Student: What surface does this nanobody cover?

Tutor: An exposed stretch of beta sheet, with neighbouring loops and a helix, on an RNase H type-1 domain-containing protein from Companilactobacillus. All structures and binding effects here are computed predictions, not laboratory measurements.

Student: The target sequence is: MIKLYTDAGLNSNLNLAATAYVIKYNDQTINRVQPQNPTDNHYLEFLALKLALDELLEHNWNSDILFIHSDSKILTDSIDKKYSKHYQTILDDILKQLTNFPSYFVKHIADKDNRSAHSLVHHELIKLRK

The starting nanobody is: QVQLVESGGGSVQAGGSLRLSCAASGSISSIVLLGWFRQAPGKEREGVAALNLDRGSEYYANSVKGRFTVSLDNAKNTVYLQMNSLKPEDTALYYCAAIEKRRTRGGTSNFEIYWGQGTQVTVSA

Predicted structure:
């Protein structure tokens, strides 16, 4: 089973943004965090997932069931409905990537249950203040 | 709630066969995936074989393709795993799993995984 955790963060006062994801698969853990152009915080949640799916497909890690966890209700609802009023373009990219998996499931989780991805974003935003 | 009861685990020599059974009961109308996962000591739990009830398709891990077969008896709500040509690396605790797709009260999309207690499969060289 492929376990994926994504998060994003925006500090609009300081004009700083980051995306992060944690992939757990084949007794490996991949942690990624990237500074991003500051933009809509909901868009950044979609971007975090898109980047995670890019890495999974680059590794050819698409032959097992994918379990996606996010604390973004807009992201998880949009994937379930296959519709987003404001984010349909990036959602369509995500849905296309997801067709490469035998099955996938999306779970909305509380912030406290997303600690690994949240900590990566938090640390990156602190680092970027410098 | 979904209850899952596995049976059919045991010890066999390499090249042998076993058949695992999992009887599902409770609120099963929302189940979208029913199948088998395994966990070897010190390893992450991995998917083995499953039925995707939404798409009507079967999933097999690459390591078991051609050796394992998943099937469903709808009348008994029982999923089976036929394991042939067993190898020492198939040694694990095998779990039956059912995945329910839900919406929360706020309309949030979600899933729940129901696990059986597991049945031990041991393959000796």
């Amino acid at each position: 089973m492929i376990k994926l955790y994504t998060d994003a963060g925006l500090n609009s006062n300081l004009n700083l943004a980051a995306t992060a994801y944690v992939i757990k698969y084949n007794d490996q853990t991949i942690n990624r965090v990237q500074p991003q152009n500051p933009t809509d915080n909901h868009y950044l949640e979609f971007l975090a997932l898109k980047l995670a799916l890019d890495e999974l497909l680059e590794h050819n890690w698409n032959s097992d069931i994918l379990f996606i966890h996010s604390d973004s209700k807009i992201l998880t609802d949009s994937i379930d409905k296959k519709y987003s009023k404001h984010y349909q373009t990036i959602l369509d990219d995500i849905l296309k990537q997801l067709t490469n998996f035998p099955s996938y499931f999306v779970k909305h989780i509380a912030d406290k249950d997303n600690r690994s991805a949240h900590s990566l974003v938090h640390h990156e935003l602190i680092k970027l203040r410098k | 709630q979904v209850q899952l009861v596995e049976s059919g685990g045991g010890s066999v020599q390499a090249g042998g066969s076993l058949r695992l059974s999992c009887a599902a009961s409770g609120s099963i109308s929302s189940i979208v995936l029913l199948g088998w996962f395994r966990q070897a000591p010190g390893k992450e739990r991995e998917g083995v074989a499953a039925l995707n009830l939404d798409r009507g398709s079967e999933y097999y891990a690459n390591s078991v393709k051609g050796r394992f077969t998943v099937s469903l008896d709808n009348a008994k709500n029982t999923v089976y795993l036929q394991m042939n040509s067993l190898k020492p690396e198939d040694t694990a605790l095998y779990y039956c799993a059912a995945i329910e797709k839900r919406r929360t009260r706020g309309g949030t999309s979600n899933f729940e995984i129901y696990w059986g207690q597991g049945t031990q499969v041991t393959v000796s060289a």

How do they meet?

Tutor: Numbering each chain sequentially, the binder's L33, I99 and F111 cover a hydrophobic patch formed by target I65, F67 and F105. CDR3 also reaches the target helix bearing D77 and D80, while CDR2 lies near target P102.

Student: If we make R55→L and S109→L, do we lose affinity?

Tutor: Yes, predicted affinity falls. Binder R55 normally hydrogen-bonds to the backbone of target P102, and binder S109 to target D77 and D80. Leucine side chains cannot hydrogen-bond, which may matter, but this mutant cannot be placed reliably.

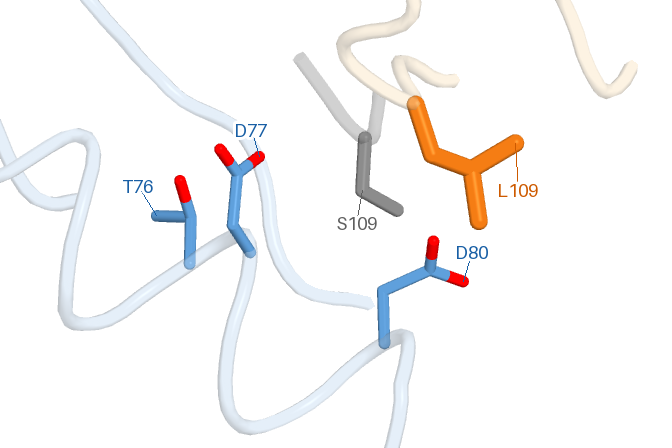
S109→L near target T76, D77 and D80, with the old side chain gray, the new one orange and target residues blue. Here and below, any dashes link polar atoms that lie close in one sampled model; the discussion ignores those that don't recur across predictions.

Student: Is K101→R with T108→M something I'd regret ordering?

Tutor: No, predicted binding improves greatly, making this the current lead. In CDR3, position 101 trades a salt bridge with target D80 for a hydrogen bond to the target's Y104 backbone and contact with its F105. Methionine keeps touching target H108 and adds K73. Longer reach may help at either position.

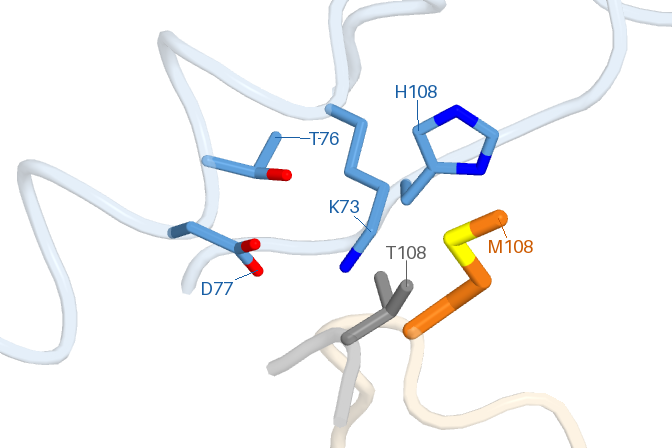
T108→M near target K73 and H108.

Student: Can you tell me whether S109→G with N110→D improves or worsens binding?

Tutor: It worsens predicted binding sharply. In the current lead, serine hydrogen-bonds to target T76, D80 and H108, whereas glycine only grazes the surface. Aspartate rests against target K107, apparently without compensating.

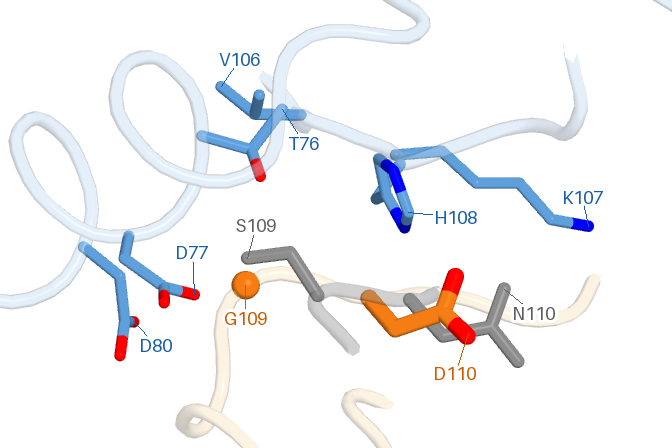
S109→G and N110→D near target T76, D80, K107 and H108.

Student: Is binding worse or better with F111→Y?

Tutor: Better, as modelled, and this becomes the current lead. The ring still sits against target F67, F105, V106 and K107, while the added hydroxyl bonds to target H69, which probably explains the gain.

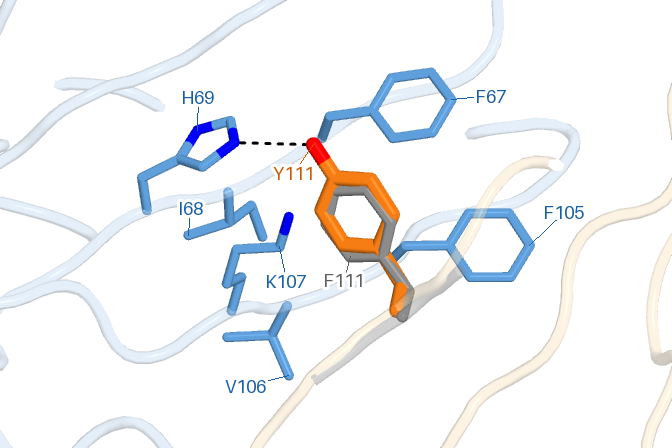
F111→Y among target F67, H69, F105 and K107.

Student: Does the R103→Y mutant enhance binding?

Tutor: No, it reduces predicted binding. This CDR3 arginine forms salt bridges with target D77 and D80, despite the target's positive K73 nearby. Tyrosine touches and hydrogen-bonds to D80, but a neutral group seems less suited to that acidic pair.

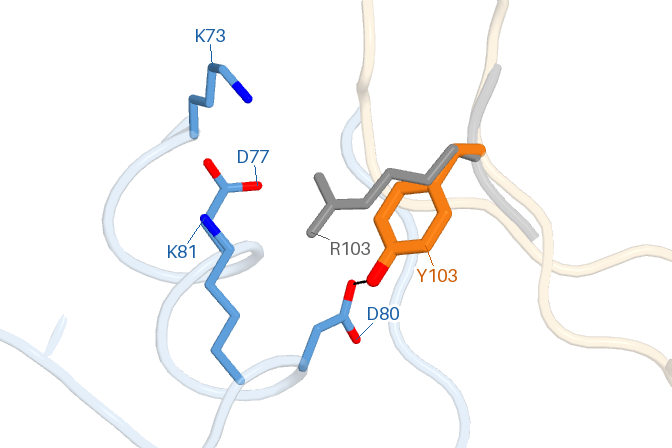
R103→Y near target K73, D77 and D80.

Student: Does S109→T with Y111→F bind more tightly than the current lead?

Tutor: No, computed binding is much weaker. Phenylalanine loses the bond to target H69. Threonine bonds to target D77 instead of T76, D80 and H108. This pair alone cannot apportion the loss.

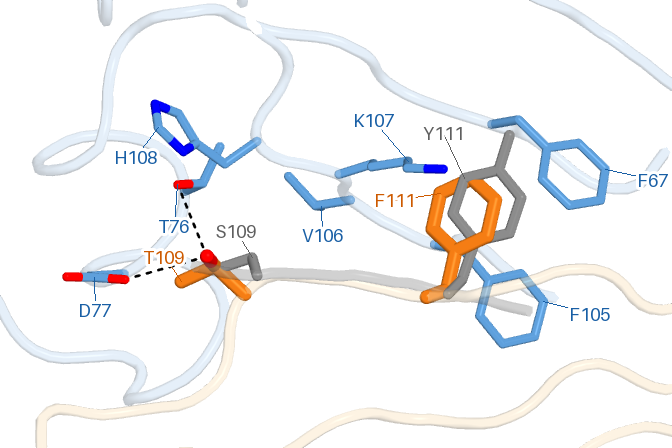
S109→T and Y111→F near target F67, T76, D77 and F105.

Student: If we make R103→Y and S109→E, do we lose affinity?

Tutor: Yes, predicted affinity falls steeply. Arginine's salt bridges and serine's hydrogen bonds disappear, and glutamate puts a negative charge beside target D80, probably adding repulsion.

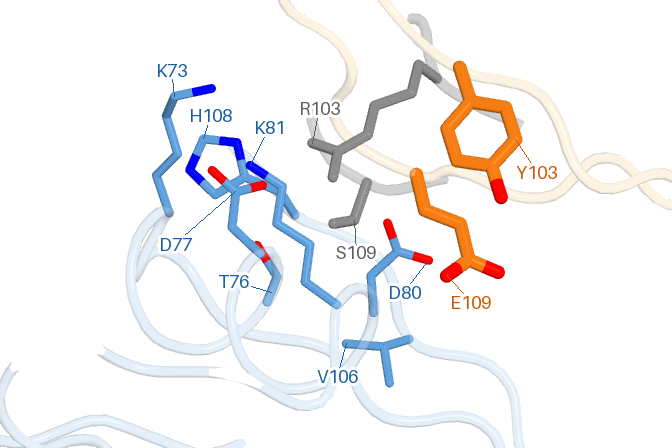
R103→Y and S109→E near target T76, D77 and D80.

Student: Would I regret ordering G107→S with Y111→G?

Tutor: Probably; expected binding gets far worse, and no dependable arrangement emerges. In the current lead, binder G107 bonds through its backbone to target K73, while binder Y111 covers the sheet. Removing that ring is a plausible cause, though serine may contribute.

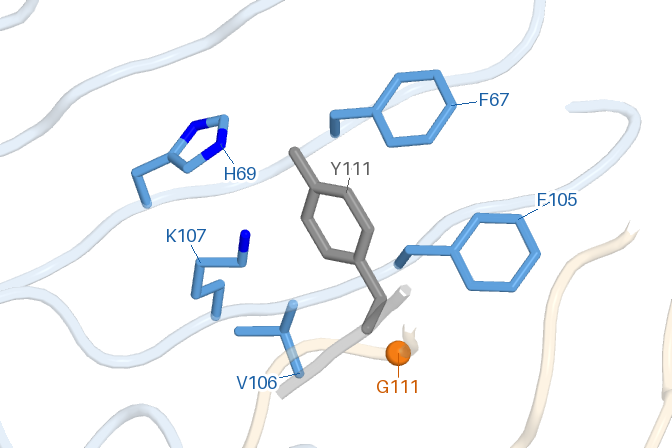
Y111→G, overlaid on the earlier design's pose, near target F67, H69 and F105.

Student: Does V32→S with S109→T improve or worsen binding?

Tutor: It improves predicted binding, so this becomes the current lead. In CDR1, serine touches target F105 as valine does. Threonine swaps hydrogen bonds to target T76 and D80 for one to D77, adds packing against target D80 and V106, and here keeps the backbone bond to target H108. That fit may be snugger, but neither substitution can take sole credit.

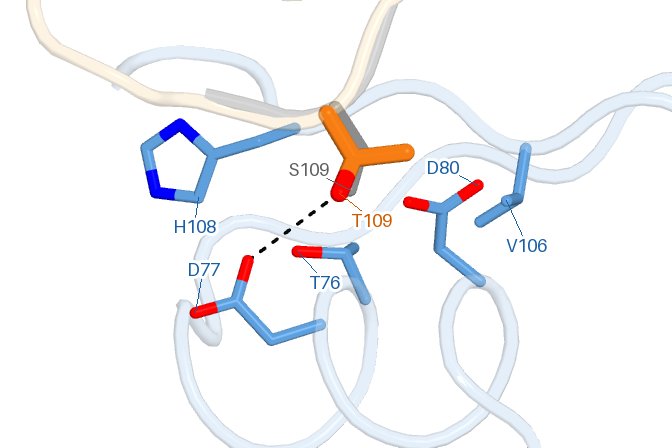
S109→T among target T76, D77, D80, V106 and H108.

Student: Is binding worse or better with L33→Y and R55→P?

Tutor: Far worse, by prediction, with the binder's placement uncertain. Leucine lies against target I65 and F105, and arginine bonds to the backbone of target F101. Tyrosine might crowd the patch, while proline cannot donate that bond and may distort CDR2.

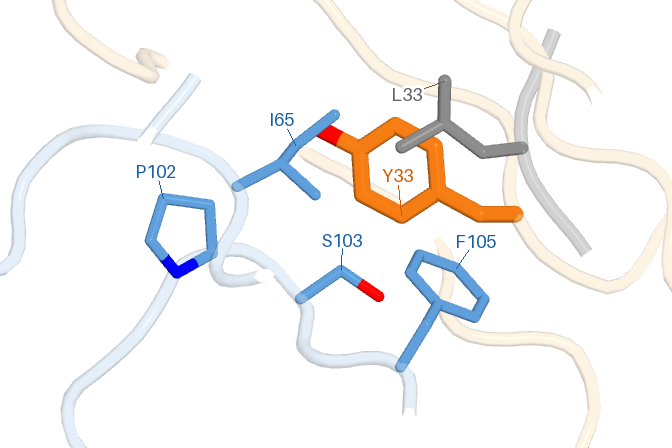
L33→Y near target I65, P102 and F105.

Student: Does S32→R with R103→K enhance binding?

Tutor: No, it greatly reduces modelled binding. Arginine at 32 scarcely reaches target F105, and binder Y111 loses contact with target V106. Lysine keeps the salt bridges to target D77 and D80, so bulk at 32 is a suspect, though lysine is not cleared.

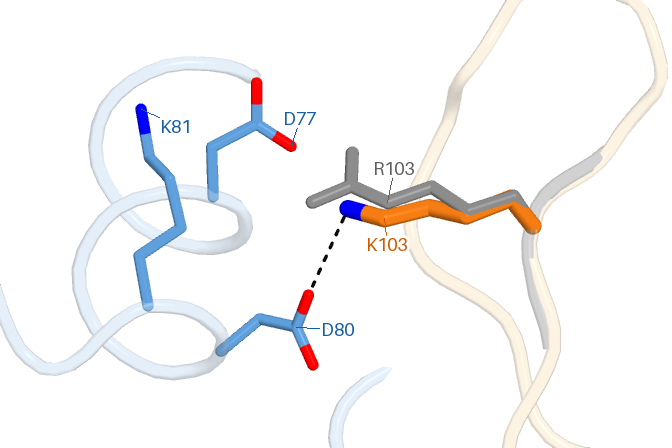
R103→K near target D77, D80 and K81.

Student: Does T109→N with Y111→Q bind more tightly than the current lead?

Tutor: No, predicted binding is far weaker, and the new contacts are too uncertain to read. Threonine sits between the target's helix and sheet, and tyrosine on the sheet itself. Two polar amides may replace that packing poorly.

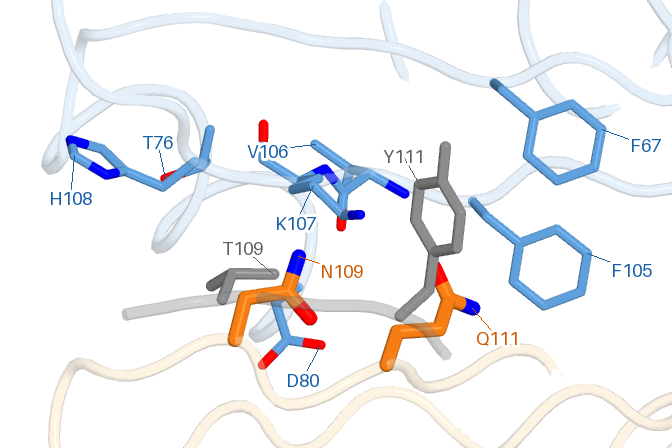
T109→N and Y111→Q, overlaid on the earlier design's pose, near target F67, T76, D80 and F105.

Student: If we make R55→E and Y111→F, do we lose affinity?

Tutor: Yes, computed affinity drops heavily, and the binder sits differently. Glutamate pairs with target K3, while phenylalanine only brushes target M1, N26 and D64. Losing the hydrogen bonds to target F101 and H69 may unsettle the earlier arrangement.

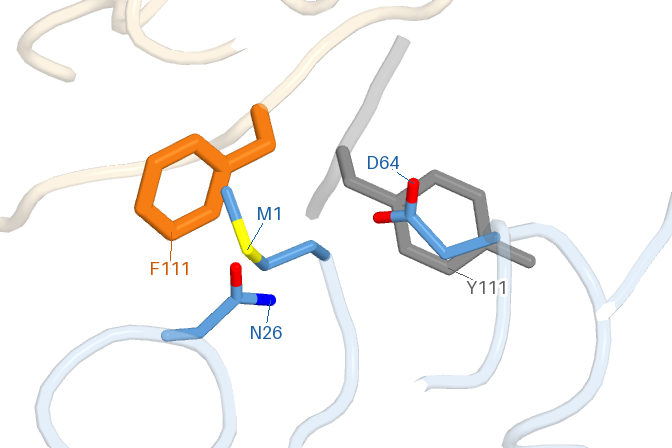
Y111→F near target M1, N26 and D64, with the old binder overlaid on the new pose.

Student: Is Y111→Q alone something I'd regret ordering?

Tutor: Probably; predicted binding is much worse, with no trustworthy placement. Glutamine can hydrogen-bond but has no ring to lay against target F67 and F105, suggesting that polarity alone is insufficient here.

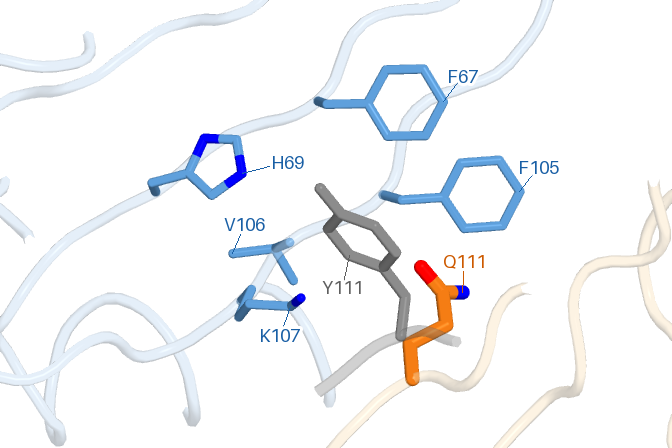
Y111→Q, overlaid on the earlier design's pose, near target F67, H69 and F105.

Student: Can you tell me whether G107→Q improves or worsens binding?

Tutor: It worsens predicted binding. Glycine only skims target K73 and D77, while glutamine gains a backbone hydrogen bond to K73, so the contacts do not explain this. Perhaps the loop needs glycine's flexibility.

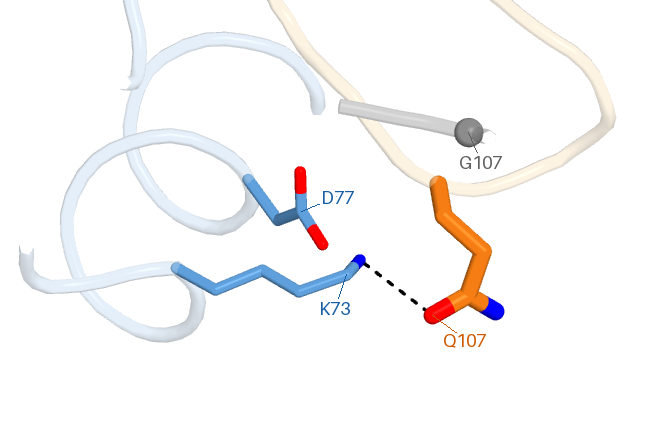
G107→Q near target K73 and D77.

Student: Is binding worse or better with L33→W and N52→P?

Tutor: Much worse, as modelled. Tryptophan still contacts target I65 and F105, but proline loses asparagine's bond to the backbone of target P102. Binder R55 switches from target F101 to D80, and binder Y59 loses its bond to target D64 and packing against I65. Either substitution could be displacing CDR2.

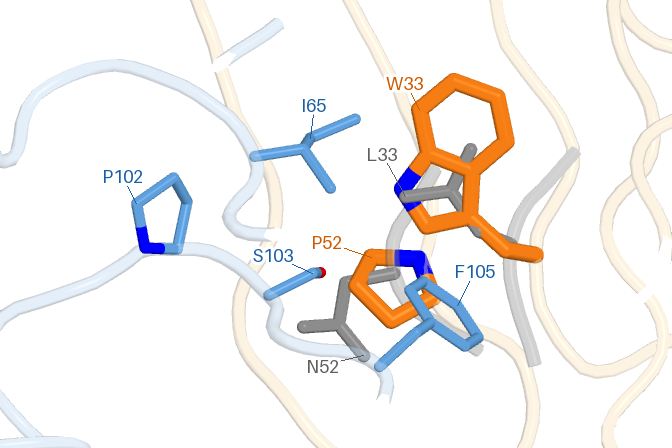
L33→W and N52→P near target I65, P102, S103 and F105.

Student: Which design comes out best overall?

Tutor: The one carrying V32→S, K101→R, T108→M, S109→T and F111→Y. It is predicted to bind far better than the start, with a confidently modelled interface.

Its sequence is: QVQLVESGGGSVQAGGSLRLSCAASGSISSISLLGWFRQAPGKEREGVAALNLDRGSEYYANSVKGRFTVSLDNAKNTVYLQMNSLKPEDTALYYCAAIERRRTRGGMTNYEIYWGQGTQVTVSA

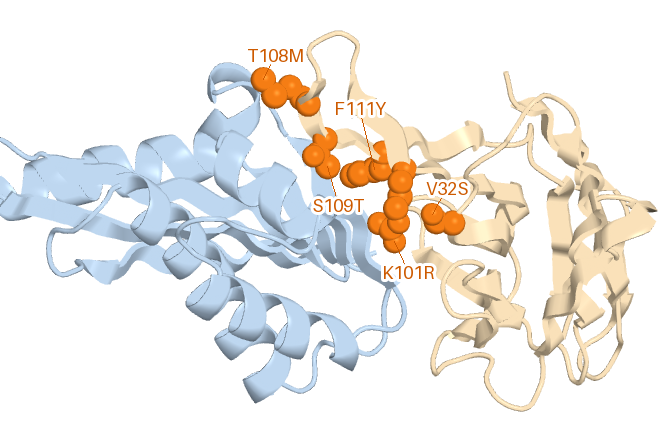
The final complex, with the target pale blue, the binder pale orange and side chains that differ from the start as orange spheres.

Student: What does this target want from a binder?

Tutor: The predictions favor hydrophobic cover for its sheet, supplied by binder L33, I99, I113 and Y111, whose hydroxyl also reaches target H69. Facing the target's acidic D77 and D80, they favor arginine at binder 103 and a small hydroxyl-bearing residue at 109. The binder's R101 and M108 are favored as a pair, as are its S32 and T109, while its N52, R55 and Y59 hydrogen-bond to the target's loops.

They disfavor removing the ring or hydroxyl at binder 111, tyrosine at 103 and glutamine at 107. On evidence from paired substitutions only, they also discourage an acid at 109, bulkier residues at 32 and 33, proline at 52 and replacing arginine at 55.